The target is the divalent-cation tolerance protein CutA from a Euryarchaeota archaeon.

Target sequence: MSGQICIIKTTLPGDWLEAEVGAFSQQMLDAGAACVQHSAIRSVYRWEGEVTSSPEWDLQLKIAVSKLQIILTALHQYHPYDTPQIVWTIADSTDEYSEWVSRSTVE

Starting nanobody, numbered sequentially along the chain: QWQLVESGGGLVQAGGSLRLSCTASGFLVSERYIGWYRQTAGNEREWVAFINGYAVIDYADSVKGRFTISRDNAKNTVYLQMNSLKPEDTAVYYCAARSGPPPRSSWGQGTPVTVSS

Here is the predicted structure of the unmutated complex.
């Protein structure tokens, strides 16, 4: 039976500097996330009747399921958006990876 | 509609102090992410510090322990107290407010700081 982890997705303003994304990521690690991954993306969405295209950073956090509420609190506290994307899923993983995720959040 | 005006820059000797101000109009600084940044000619803008609507504060490693961000909600102003200044701190300093979605940033005009050795 594989272990389980939680994966959280959020985005940050595309004009944030790498150092700002790094500082945000460090805050998530300090709050208990095992890993934060980021990449540059472009988001397309409808806003006030118009189609908008915006550069953003896509962030993915790997966390122990038990840490979800703590990490959600940190995301709300540090996030620069009024209404941030905060979406999560529970995922199966290999036992070795889920154990690593758990040890990282304890350490 | 959102406007930010920096002030307080100038010439100072190494080891000295300056306090920069960032005064906002069109929005409340108490509700927004406000960052301080700096830039030297020919280089990318460097993040320095932020304060957000929850009063969470963080600093770049290069200024931690020497610079302090604060705000005065009655004056709708964010401050950057810069102590123990070094020639390497010489730059134009900018403040910015961030919001989203959609992602938006409003920048001030910048205030130059020169630290003489």
């Amino acid at each position: 039976m594989s272990g389980q982890i939680c994966i959280i997705k959020t985005t940050l303003p595309g004009d944030w500097l790498e150092a700002e994304v790094g500082a945000f990521s460090q805050q998530m690690l300090d709050a208990g996330a095992a890993c934060v991954q980021h990449s540059a993306i472009r988001s397309v969405y409808r806003w006030e009747g118009e189609v908008t295209s915006s550069p953003e950073w896509d962030l993915q956090l790997k966390i122990a399921v038990s840490k979800l509420q703590i990490i959600l609190t940190a995301l709300h506290q540090y996030h620069p958006y009024d209404t941030p994307q905060i979406v999560w899923t529970i995922a199966d993983s290999t036992d070795e990876y889920s154990e690593w995720v758990s040890r990282s959040t304890v350490e | 509609q959102w406007q930010l005006v920096e002030s307080g820059g100038g010439l100072v000797q190494a080891g000295g102090s300056l306090r920069l101000s960032c005064t906002a109009s069109g929005f409340l600084v108490s509700e927004r992410y406000i960052g301080w940044y700096r830039q030297t000619a020919g280089n990318e803008r460097e993040w320095v510090a932020f304060i957000n609507g929850y009063a969470v504060i963080d600093y770049a490693d290069s200024v931690k322990g020497r610079f302090t961000i604060s705000r005065d909600n009655a004056k709708n102003t964010v401050y950057l107290q810069m102590n123990s200044l070094k020639p390497e701190d010489t730059a134009v300093y900018y403040c910015a407010a961030r919001s989203g979605p959609p992602p938006r940033s409003s920048w001030g005009q910048g205030t130059p700081v020169t630290v003489s050795s």

All structures and effects described here are model predictions, untested by experiment.

## Design 1: L28A

Does L28A matter, when the binder's CDR1 residue Leu28 makes no lasting contact with CutA? It is expected to enhance affinity, and this design becomes the parent for further mutations. Ala28 makes no lasting contact either, so the interface does not explain the gain.

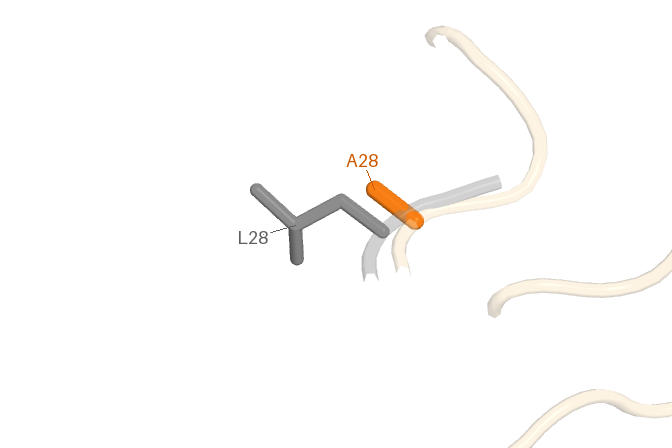
L28A, with the old side chain gray and the new orange; target residues, blue in other close-ups, are too distant to appear. In every panel, a dashed line is a polar contact in that particular model; some don't hold up in repeat predictions, and the text doesn't count them.

## Design 2: S99M

Ser99 in CDR3 only grazes target Pro80 and Tyr81, so what does S99M do? The longer side chain is expected to reduce affinity. Met99 still only skims the surface, while binder Pro101 and Pro103 each lose a contact, suggesting a displaced loop.

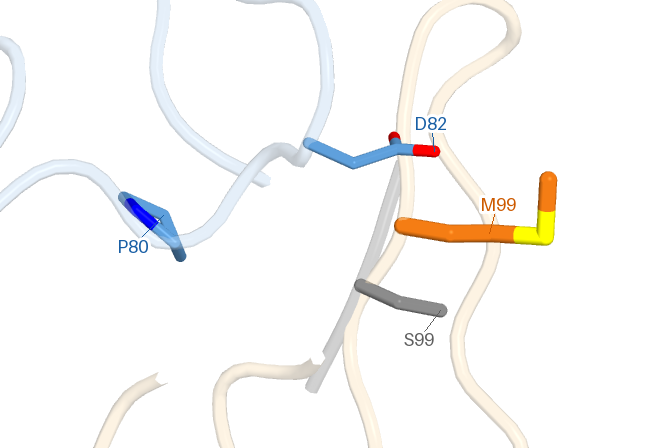
S99M near target Pro80 and Asp82.

## Design 3: P103Y

What about P103Y, where the CDR3 proline rests against target Pro13, Ser54, Glu56 and Tyr81? Predicted affinity hardly moves, and the parent stays. Tyr103 keeps the last two contacts and adds packing and a backbone hydrogen bond with target Tyr45, apparently an even trade.

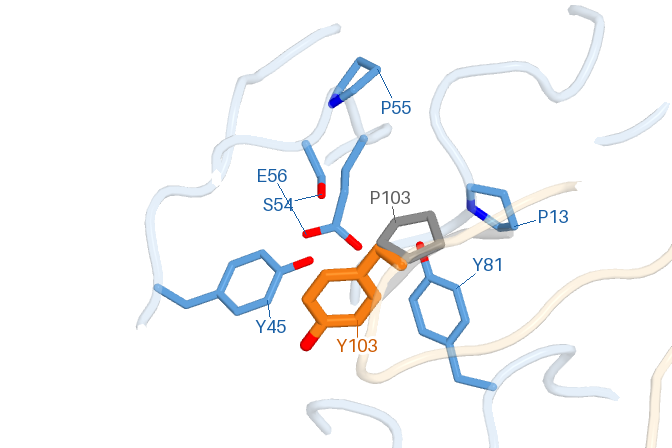
P103Y among target Pro13, Tyr45, Ser54, Glu56 and Tyr81.

## Design 4: P101L

How does P101L affect a CDR3 position nestled against target Trp47, Tyr81 and Thr83? It is expected to reduce affinity. Leucine misses Tyr81, and neighboring binder Gly100 loses its backbone-to-backbone bond with target Asp82. Proline's rigid ring may keep this stretch aligned.

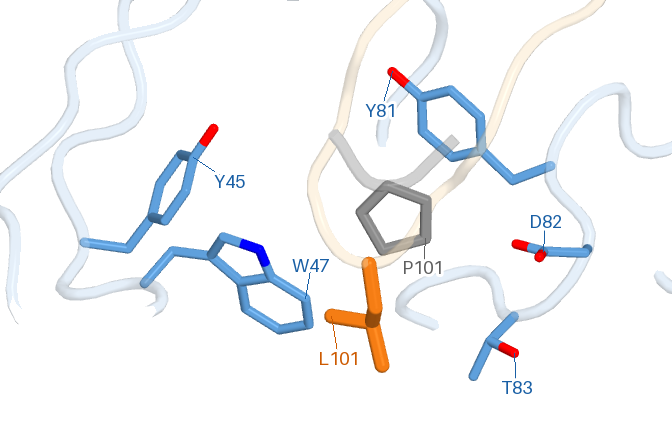
P101L with target Trp47, Tyr81, Asp82 and Thr83.

## Design 5: V56L

Val56 in CDR2 leans on target Tyr78; what happens when V56L lengthens it? Reduced affinity is expected. Leu56 finds no stable contact, so the compact, beta-branched valine probably fits better.

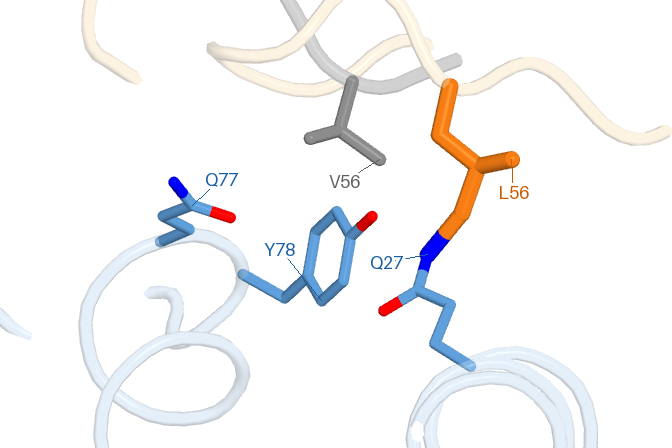
V56L beside target Gln27, Gln77 and Tyr78.

## Design 6: D58N+R98Y

What does D58N+R98Y do? In the parent, CDR2's Asp58 hydrogen-bonds to target Gln27, while CDR3's Arg98 touches target Trp16 and forms salt bridges with Asp15 and Glu20.

The pair is expected to enhance affinity greatly, and both mutations are carried forward. Asn58 settles against target Tyr78. Tyr98 covers target Pro13, Asp15 and Trp16 and hydrogen-bonds to Asp15. The binder's framework also changes partners: Tyr37 and Trp47 give up interactions with target Glu20, Arg45 forms a salt bridge to it, and Glu44 reaches target Leu17. The binder may thus gain aromatic packing while keeping Glu20 paired, though neither mutation can take sole credit.

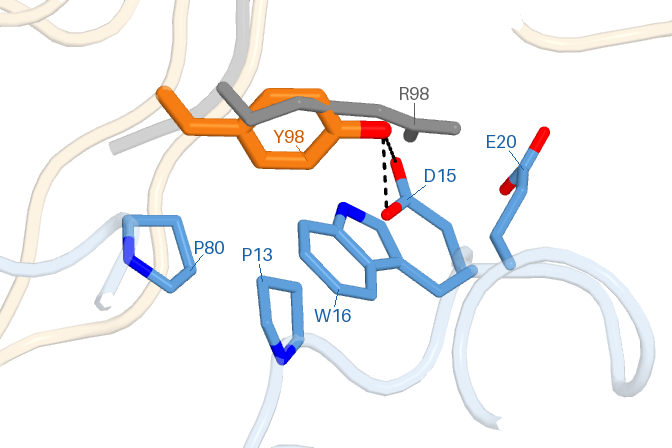
R98Y among target Pro13, Asp15, Trp16, Glu20 and Pro80.

## Design 7: F50Y

F50Y adds a hydroxyl to a CDR2 ring lying against target Tyr78; does that register? It is expected to reduce affinity. Tyr50 merely brushes the target, and binder Asn58 also loses Tyr78. The hydroxyl may crowd this patch or be costly to bury.

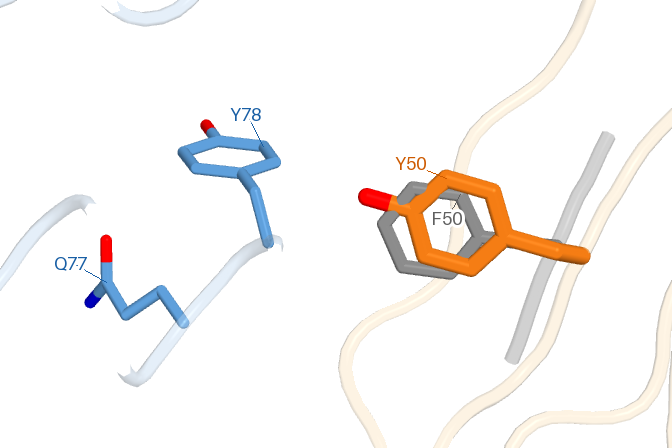
F50Y next to target Gln77 and Tyr78.

## Design 8: N58V

Binder Asn58 also touches target Tyr78, so how does the nonpolar swap N58V fare? Affinity is expected to stay about level, and asparagine remains. Valine makes the same contact, suggesting that the amide is dispensable.

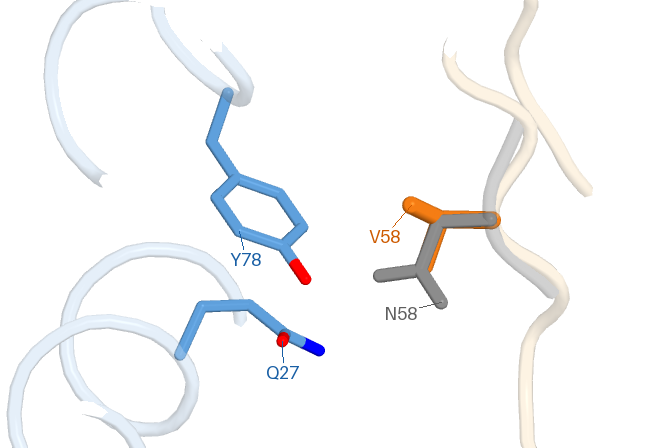
N58V with target Gln27 and Tyr78.

## Design 9: P102V+P103M

In CDR3, Pro102 sits on target Tyr45 and Trp47, and Pro103 on Ser54, Glu56 and Tyr81. What follows from P102V+P103M? This is expected to reduce affinity sharply. The model cannot place the binder reliably, so the new contacts are unknown. Removing both prolines may leave the loop too flexible.

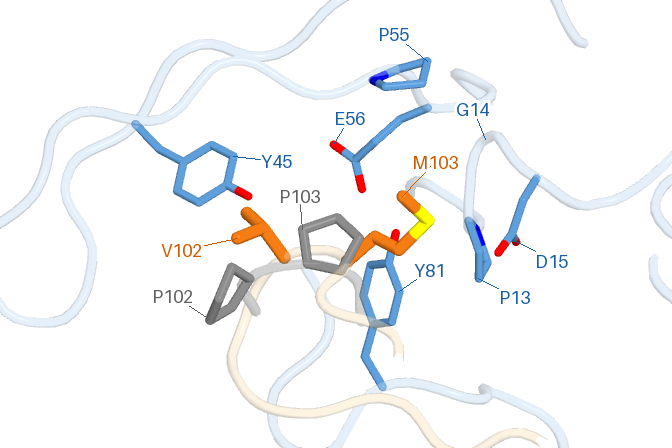
P102V+P103M with target Pro13, Tyr45, Glu56 and Tyr81.

## Design 10: G100E+S105A

The backbone of binder Gly100 hydrogen-bonds to target Asp82 and Thr83, and binder Ser105 bonds to target Asp15. How does G100E+S105A compare? A large reduction in affinity is expected. Glu100 retains backbone bonds but approaches target Glu56, where like charges probably repel. Ala105 loses the serine's hydrogen bond, and binder Arg32 its salt bridge to Asp82, so several effects may contribute.

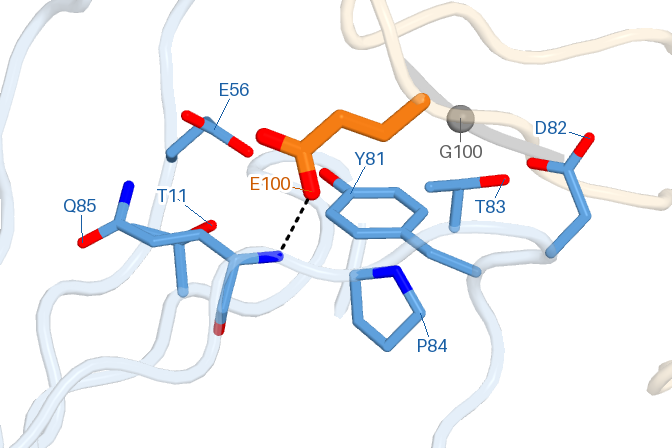
G100E near target Glu56, Tyr81, Asp82, Thr83 and Gln85.

## Design 11: E31K+R32Y

What happens with E31K+R32Y in CDR1, where Glu31 grazes target Asp82 and Arg32 forms a salt bridge with it? Together they are expected to enhance affinity, and both join the parent. Tyr32 lies against Asp82, while Lys31 remains peripheral. The ring's packing, a friendlier charge at position 31, or both may outweigh the lost salt bridge.

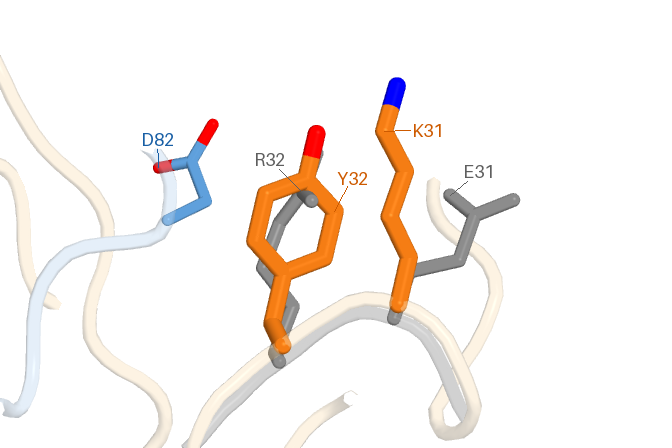
E31K+R32Y beside target Asp82.

## Design 12: G100E+S105H

What of G100E+S105H, with binder Gly100 still bonded to target Asp82 and Thr83, and Ser105 to target Asp15? This pairing is expected to reduce affinity substantially. His105 scarcely reaches Asp15, and Glu100 again sits near target Glu56. Repulsion remains plausible, although the glutamate is not tested alone.

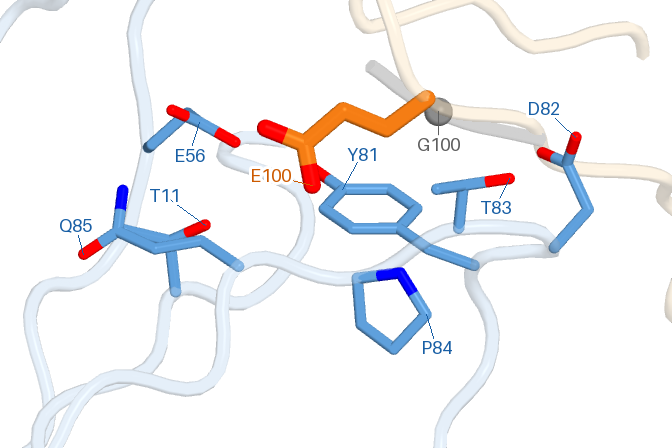
G100E with target Glu56, Tyr81, Asp82 and Thr83.

## Design 13: N58Y+S105Y

How does N58Y+S105Y fare, replacing the binder residues that touch target Tyr78 and hydrogen-bond to Asp15? Little change in affinity is expected, so neither is kept. Tyr58 spans target Gln27 and Tyr78, and Tyr105 rests on Asp15. Binder Trp107 gains a hydrogen bond to Asp15, perhaps compensating for the serine's.

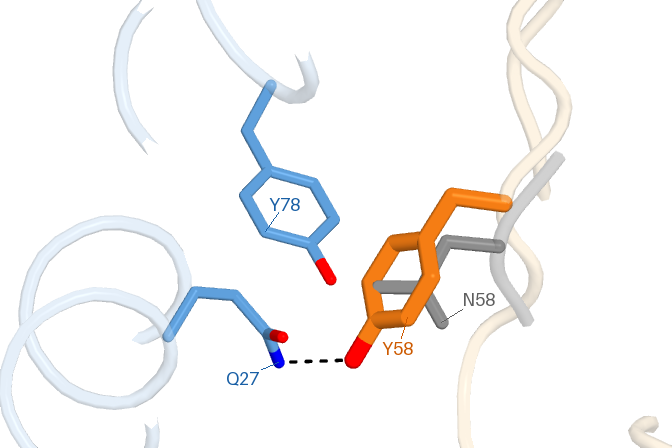
N58Y beside target Gln27 and Tyr78.

## Design 14: P103R

Binder Pro103 now contacts target Tyr45, Ser54, Glu56 and Tyr81; what does a positive charge from P103R bring? It is expected to reduce affinity severely. Arg103 reaches the same residues without a salt bridge to Glu56, and binder Pro102 loses Tyr45. These small shifts hardly explain the drop. Since tyrosine was tolerated earlier, the site may prefer a ring to a flexible, charged chain.

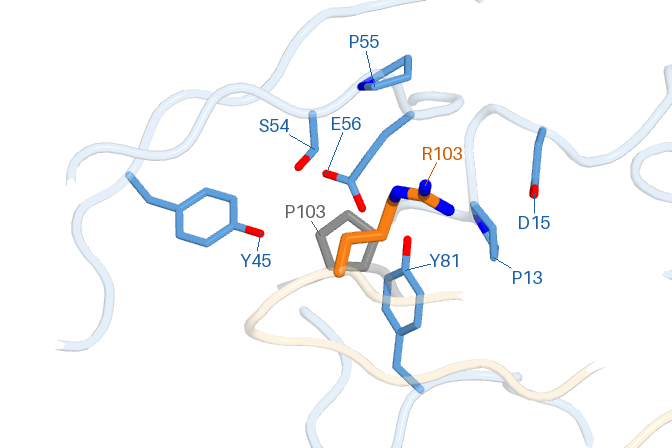
P103R among target Tyr45, Ser54, Glu56 and Tyr81.

## Design 15: Y98H

Binder Tyr98 covers target Pro13, Asp15, Trp16 and Pro80, with a hydrogen bond to Asp15. What does Y98H change? The smaller ring is expected to reduce affinity. His98 keeps both prolines and hydrogen-bonds to Trp16 but loses Asp15, suggesting that tyrosine's reach and hydroxyl matter.

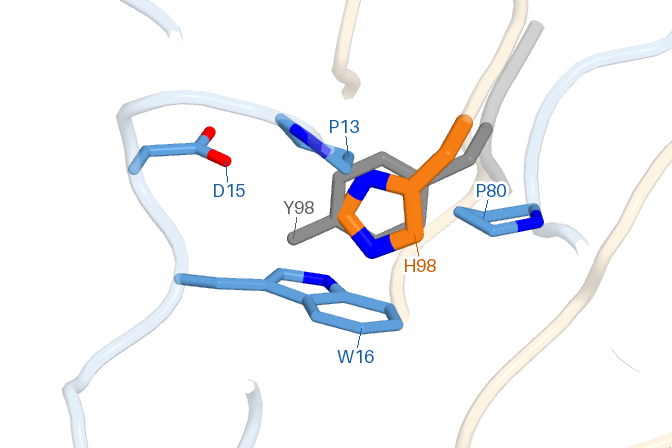
Y98H with target Pro13, Asp15, Trp16 and Pro80.

## Design 16: S99R+P102A

In CDR3, Ser99 skims target Pro80, Tyr81 and Asp82, while Pro102 rests on target Tyr45 and Trp47. Where does S99R+P102A lead? The expected result is reduced affinity. Arg99 reaches target Trp47 and Ala102 keeps both aromatic partners, but binder Tyr33, Asn58 and Pro103 each lose a contact. An altered loop may shift the whole binder.

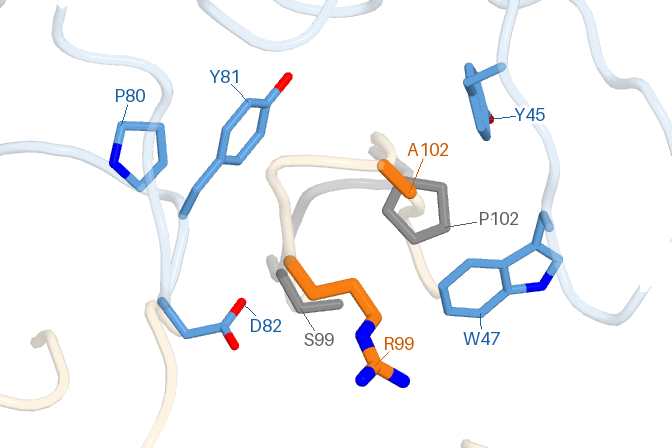
S99R+P102A near target Tyr45, Trp47, Pro80, Tyr81 and Asp82.

## Design 17: Y33N+G100I

What about Y33N+G100I, given that CDR1's Tyr33 lies on target His79 and Pro80, and binder Gly100 bonds to target Asp82 and Thr83? The combination is expected to reduce affinity steeply, and no trustworthy bound arrangement emerges. Lost aromatic packing, crowding by isoleucine, or both could be responsible.

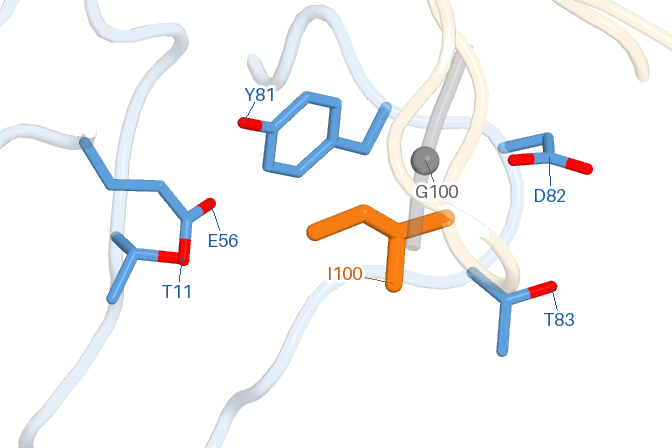
G100I with target Glu56, Tyr81, Asp82 and Thr83.

## Design 18: Y32R+Y98R

Binder Tyr32 touches target Asp82, and binder Tyr98 covers target Pro13, Asp15, Trp16 and Pro80. What if Y32R+Y98R restores the arginines? That is expected to reduce affinity greatly, so the tyrosines stay. The original salt bridges return, but Arg98 misses both prolines, and framework Glu44 and Arg45 lose contacts with target Leu17 and Asp15, respectively. Packing seems to count for more here than charge pairing.

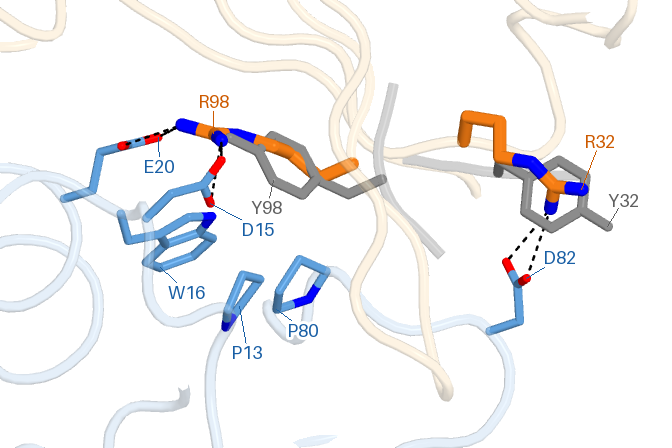
Y32R+Y98R among target Pro13, Asp15, Trp16, Glu20, Pro80 and Asp82.

## What CutA wants from a binder

The best overall is design 11, carrying L28A+E31K+R32Y+D58N+R98Y. Together these mutations are expected to enhance affinity greatly over the start, and the interface is modelled with confidence.

Final sequence: QWQLVESGGGLVQAGGSLRLSCTASGFAVSKYYIGWYRQTAGNEREWVAFINGYAVINYADSVKGRFTISRDNAKNTVYLQMNSLKPEDTAVYYCAAYSGPPPRSSWGQGTPVTVSS

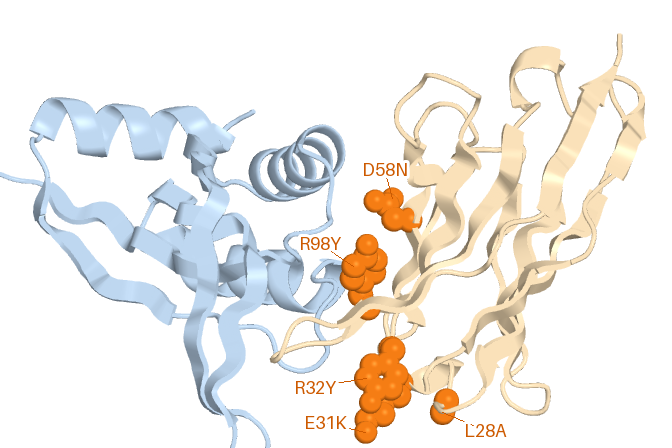
The final complex, with the target pale blue, the binder pale orange and the mutated side chains as orange spheres.

The predictions favor an interface built around the binder's CDR3. Position 98 does best with tyrosine, which both packs against the target and hydrogen-bonds to its Asp15. Gly100 supplies backbone hydrogen bonds, and prolines at 101 to 103 fit against the target's Thr83, Tyr45, Trp47 and Tyr81.

Around this core, they favor binder Phe50 and compact Val56 by target Gln77 and Tyr78, and the Lys31 and Tyr32 pair near target Asp82. Binder Tyr33 adds aromatic packing, and framework Arg45 pairs with target Glu20. Position 58 accepts several uncharged side chains, while Ala28 helps for no evident reason.

The predictions argue against arginine at 103, replacing prolines with flexible side chains and, judging from paired mutations, acidic or bulky residues at 100. Although this face of CutA is rich in acidic residues, tyrosines at 32 and 98 are together expected to bind it more tightly than salt-bridging arginines.